Substitutions in a nanobody directed at a Pseudomonas DUF1652 protein

The target was a DUF1652 domain-containing protein from Pseudomonas.

Target sequence: MELCRNVESAFLPLRCACRIPDGRFMTIQILAEGSDNVELTVVGIDIGNLGDAQRINQLVSDICFDYELARDGDDTSPTGYSPNLLHR

Starting nanobody, numbered sequentially: QVQLQESGGGLVQAGGSLRLSCAASGNTSIINVMGWYRQAPGKEREFVAGIFLDGGTYADSVKGRFTISRDNAKNTVYLQMNSLKPEDTAVYYCAAFSMASRRLYWGQGTQVTVSS

All structures and changes in binding described here were predicted by computer, and none was measured experimentally.

Trial 1 made two substitutions in the nanobody's CDR2, F52→L and G56→A, and the variant was predicted to bind more tightly. The smaller L52 still lay against target N57 and V60 but no longer reached S61, while A56 kept the backbone hydrogen bond to target Q58. Nanobody T57 also gained contact with Q58. Alanine may have steadied the loop, although the trial could not separate the two effects. This variant became the incumbent, the best design so far.

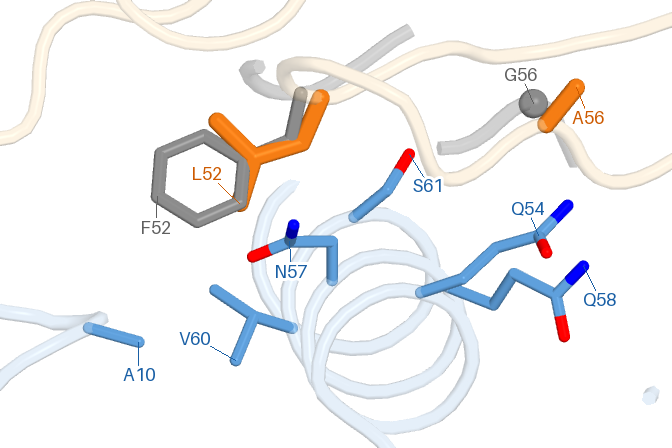
F52→L and G56→A near target N57, Q58, V60 and S61, with old side chains gray, new ones orange and target residues blue. The close-ups each come from a single predicted structure, whose polar contacts are dashed; the description keeps to bonds found in a majority of the models.

Trial 2 introduced V33→P in CDR1, and computed binding went up. Proline covered the same target residues as valine, S61, C64 and F65, and nanobody M99 gained contact with target P13. The ring plausibly stiffened the loop while preserving a compact nonpolar surface. P33 joined L52 and A56 in the incumbent.

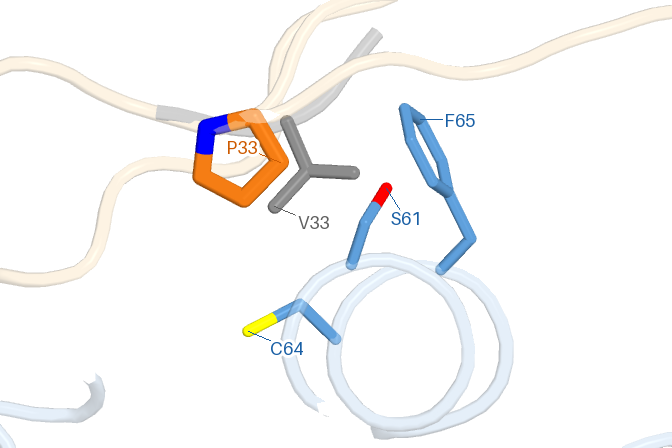
V33→P beside target S61, C64 and F65.

In trial 3, A95→L at the base of CDR3 ranked worse. Alanine had only grazed target F65, whereas leucine pressed against it, but nanobody Y37 lost its own contact with that ring. The larger side chain seemed to displace existing packing, and it was not kept.

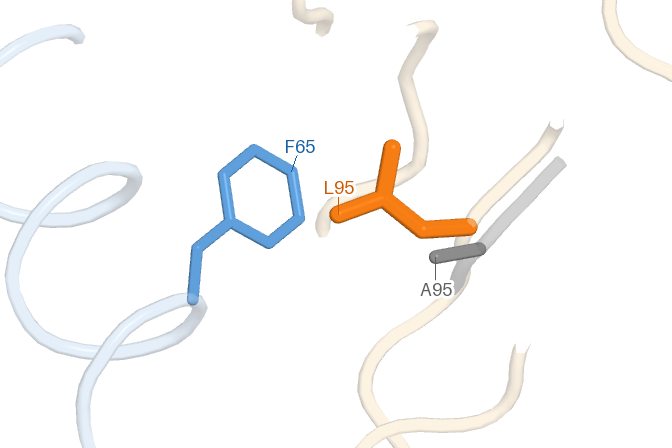
A95→L beside target F65.

Trial 4 combined I30→F in CDR1 with L52→M in CDR2, a pair predicted to bind more weakly. F30 met target P13 as isoleucine had, and M52 added target S61 to leucine's contacts. However, nanobody L53 and D54 lost packing on the target, and the hydrogen bond from A56 to target Q58 disappeared. Either substitution could have shifted CDR2, and both were dropped.

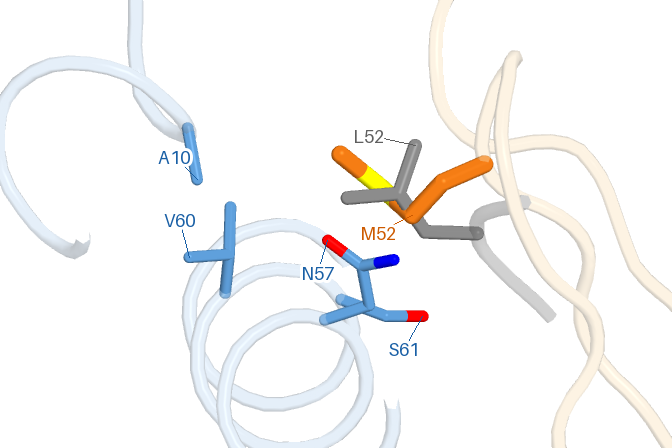
L52→M near target A10, N57, V60 and S61.

With G55→P in CDR2, trial 5 ranked far worse. Glycine had only brushed target Q54, N57 and Q58, and the variant could not be placed reliably on the target. Glycine permits backbone angles that proline forbids, so the turn may have depended on it.

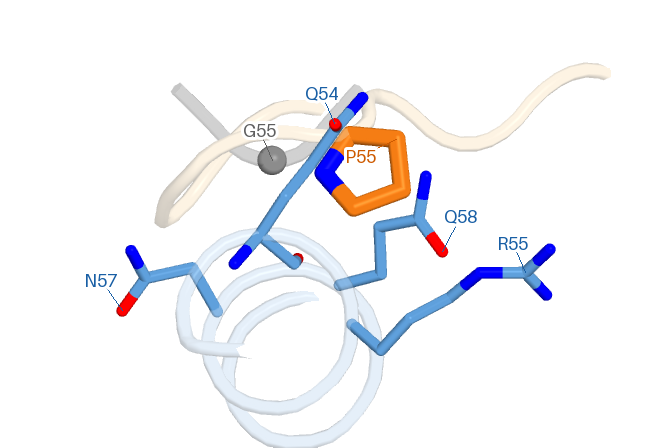
G55→P, overlaid on the incumbent's pose, near target Q54, N57 and Q58.

Trial 6 paired T57→A in CDR2 with R102→M in CDR3, and computed binding fell sharply. No dependable complex emerged. T57 had donated or accepted a hydrogen bond at target D62, while R102 had formed a salt bridge with target E39 and hydrogen bonds with Y67 and the L31 backbone. Neither new side chain could reproduce these polar interactions, though each one's share of the loss was unknown.

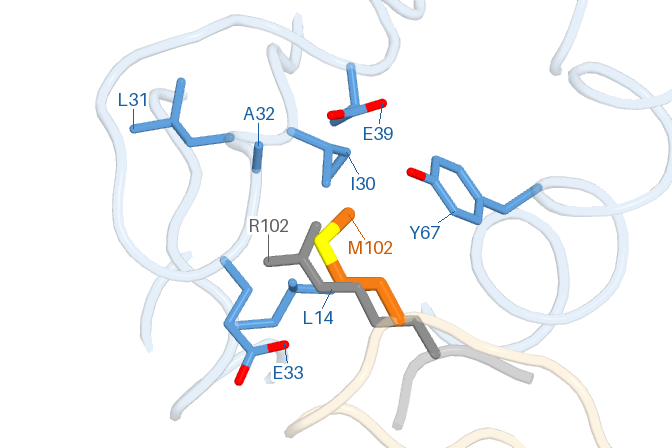
R102→M near target L31, E33, E39 and Y67.

The substitutions of trial 7, A56→H in CDR2 and L104→Y in CDR3, were predicted to destabilize the complex greatly. In the incumbent, these positions made backbone hydrogen bonds to target Q58 and E68, respectively, and L104 also rested on target F65. Either new ring might have crowded its site, but the modelled arrangement was too uncertain to tell.

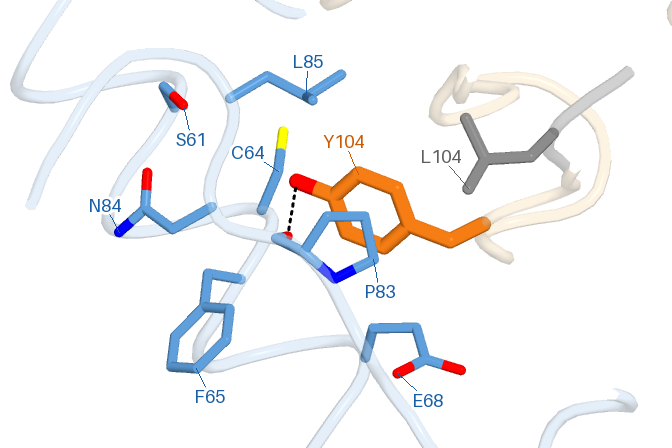
L104→Y near target C64, F65 and E68.

Trial 8 tested P33→A in CDR1 with M99→K in CDR3. The variant ranked far worse and had no trustworthy docked structure. M99 had occupied a nonpolar patch formed by target F11, P13, L14 and C64, where lysine's charge would probably be costly to bury. Alanine also gave up proline's rigidity and some of its surface against target S61, C64 and F65, so both could have contributed.

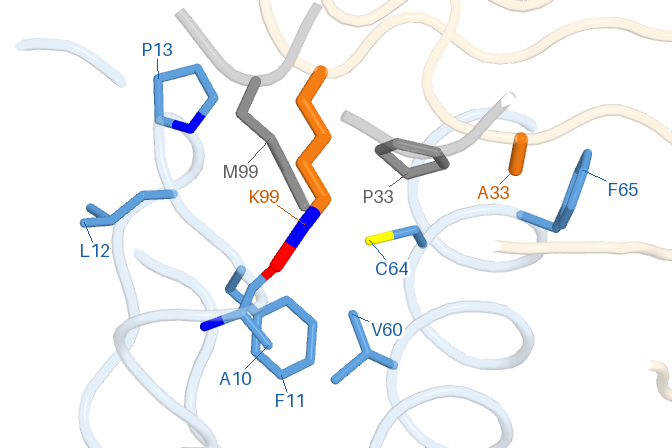
P33→A and M99→K near target F11, P13, C64 and F65.

In trial 9, L53→F in CDR2 left computed binding essentially unchanged. Both side chains touched only target N57, suggesting room for a ring but little for it to gain. The incumbent kept leucine.

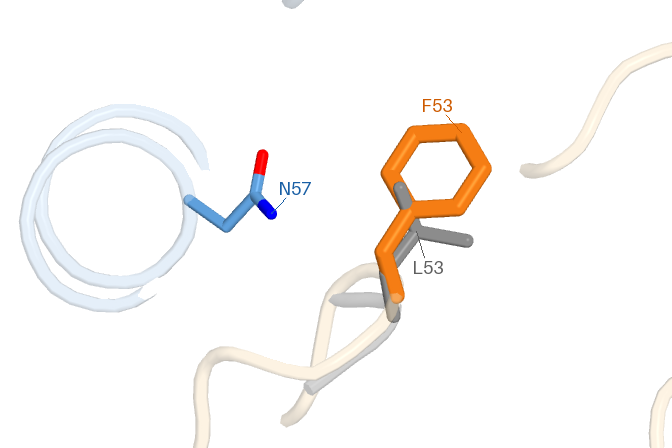
L53→F beside target N57.

Trial 10 made the neighboring CDR2 substitution D54→I, which was predicted to bind much more weakly. Aspartate had lain against target Q54 and formed a hydrogen bond with N57; isoleucine touched target A10 instead. The hydrogen bonds from nanobody A56 and T57 to target Q58 and D62 also vanished. D54 therefore appeared to help align the whole loop along the target helix.

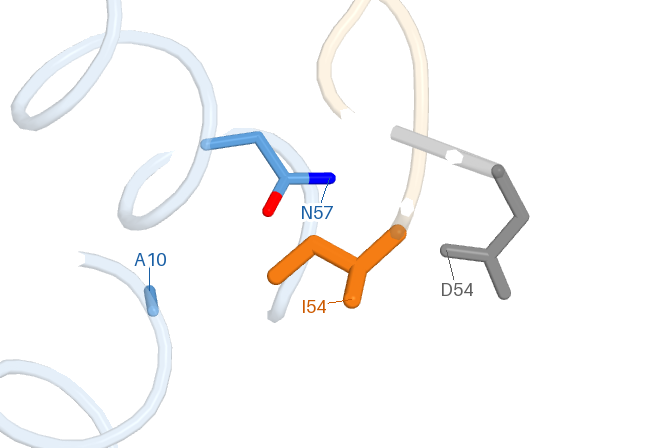
D54→I near target A10 and N57, with the incumbent overlaid on the new pose.

For L104→F in CDR3, trial 11, computed binding dropped steeply. Leucine's packing on target F65 and backbone bond to E68 gave way to an unreliable model of the complex. Together with trial 7, this suggested that the site suited a branched aliphatic side chain better than an aromatic ring, even one without a hydroxyl.

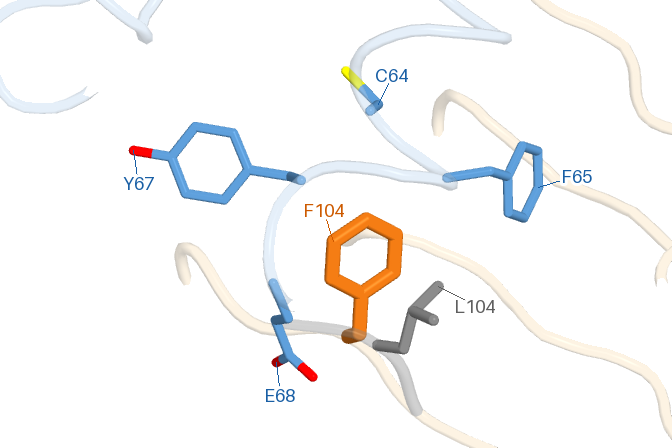
L104→F, overlaid on the incumbent's pose, near target C64, F65 and E68.

Trial 12 placed G35→Q in CDR1 and ranked far worse. Glutamine packed against target F65, which glycine had scarcely reached, but nanobody F47 lost that ring and T57 lost its hydrogen bond to target D62. As in trial 3, filling space beside F65 apparently disrupted better contacts.

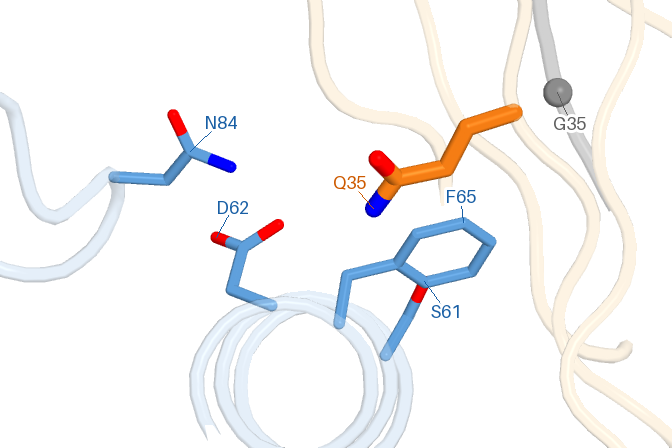
G35→Q near target S61, D62 and F65, with the incumbent overlaid on the new pose.

In trial 13, M34→V in CDR1 and T57→P in CDR2 were predicted to weaken binding severely, leaving the nanobody's placement uncertain. M34 had made only marginal contact with target F65, whereas T57 had engaged both Q58 and D62 of the target. Proline lacked threonine's hydroxyl and could have distorted the backbone, while valine might have disturbed the nanobody's core. Neither was tested alone.

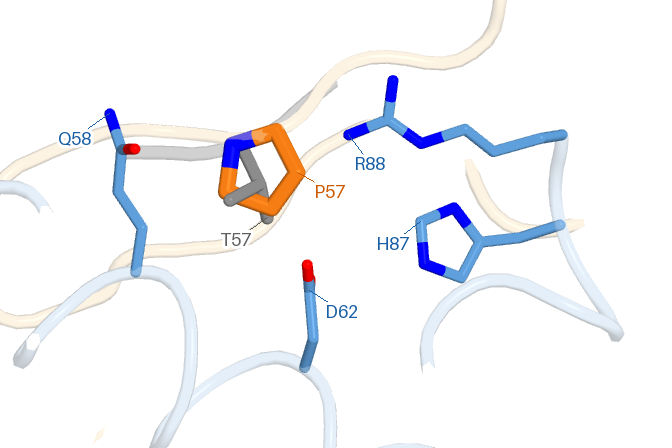
T57→P, overlaid on the incumbent's pose, near target Q58 and D62.

Trial 14 combined M34→W in CDR1 with R103→I in CDR3, and computed binding went down. Tryptophan remained as remote from target F65 as methionine had been. Isoleucine packed on target E68, which arginine had only skimmed, but offered no charge to complement it. Framework residues Y37 and F47 both lost target F65, a possible cause that could not be assigned to either substitution.

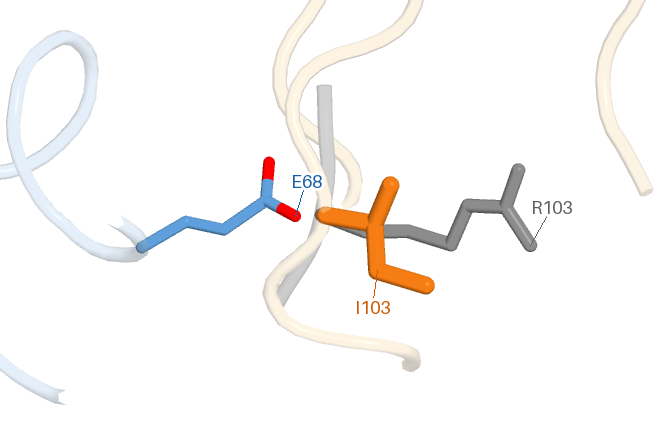
R103→I beside target E68.

G50→R in CDR2, the substitution of trial 15, was predicted to destabilize the complex markedly. Glycine had made slight contact with target S61 and F65, and arginine yielded no convincing bound structure. A long, charged side chain probably could not fit where the helix approached the nanobody.

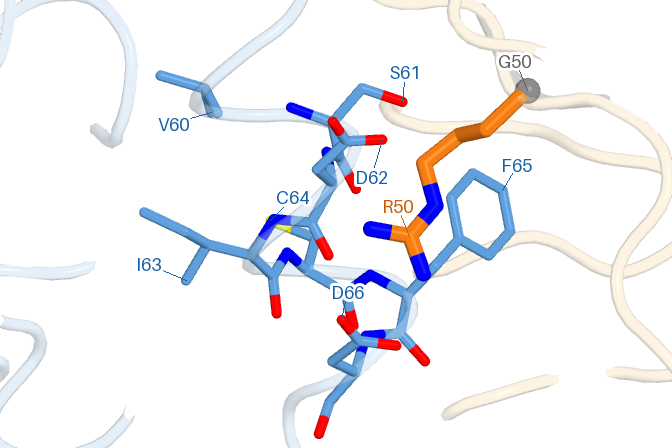
G50→R, overlaid on the incumbent's pose, near target S61, D62 and F65.

Trial 16 restored the original CDR2 residue with L52→F and ranked about level with the incumbent. Phenylalanine kept target N57 and V60 and regained S61, while nanobody P33, F97 and M99 lost contact with target S61, L14 and F11, respectively. The tie hinted that G56→A explained the gain in trial 1, although P33 had since changed the background. Leucine was retained.

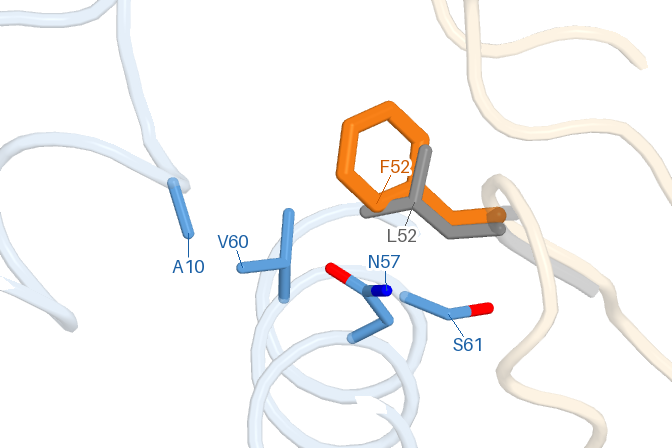
L52→F near target A10, N57, V60 and S61.

The best design overall was thus that of trial 2, carrying V33→P, F52→L and G56→A. It ranked far better than the starting nanobody, and its interface was modelled with confidence.

Final sequence: QVQLQESGGGLVQAGGSLRLSCAASGNTSIINPMGWYRQAPGKEREFVAGILLDGATYADSVKGRFTISRDNAKNTVYLQMNSLKPEDTAVYYCAAFSMASRRLYWGQGTQVTVSS

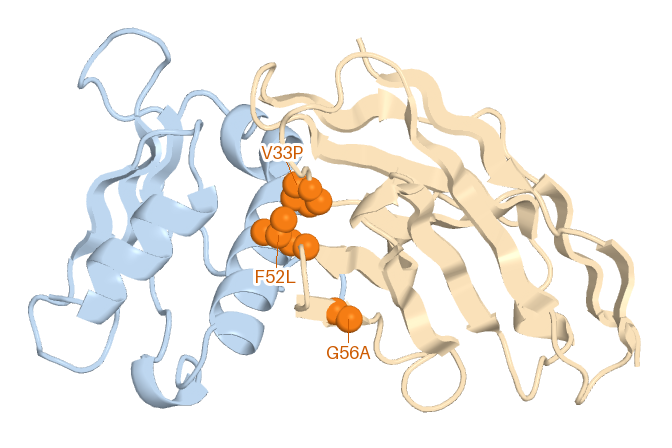
The final complex, with the target pale blue, the nanobody pale orange and the substituted side chains as orange spheres.

For this target, the predictions favored a snug nonpolar surface around F65, supplied by nanobody P33, Y37, F47 and L104. They disfavored added bulk at nearby G35, G50 and A95, and an aromatic ring at 104. The target's hydrophobic patch around L14 and C64 was covered by nanobody F97 and M99, while R102 supplied a positive charge for target E39.

Along the target helix from Q54 to D62, the predictions favored a hydrogen-bonding CDR2, with aspartate at 54, glycine rather than proline at 55, alanine at 56 and threonine at 57. Positions 52 and 53 accepted leucine or phenylalanine. The preferences for A56, T57, M99 and R102 were less certain, because these positions changed only in pairs. Overall, the models favored compact, loop-stiffening substitutions that preserved existing contacts, and disfavored removing polar anchors or adding a contact at the expense of its neighbors.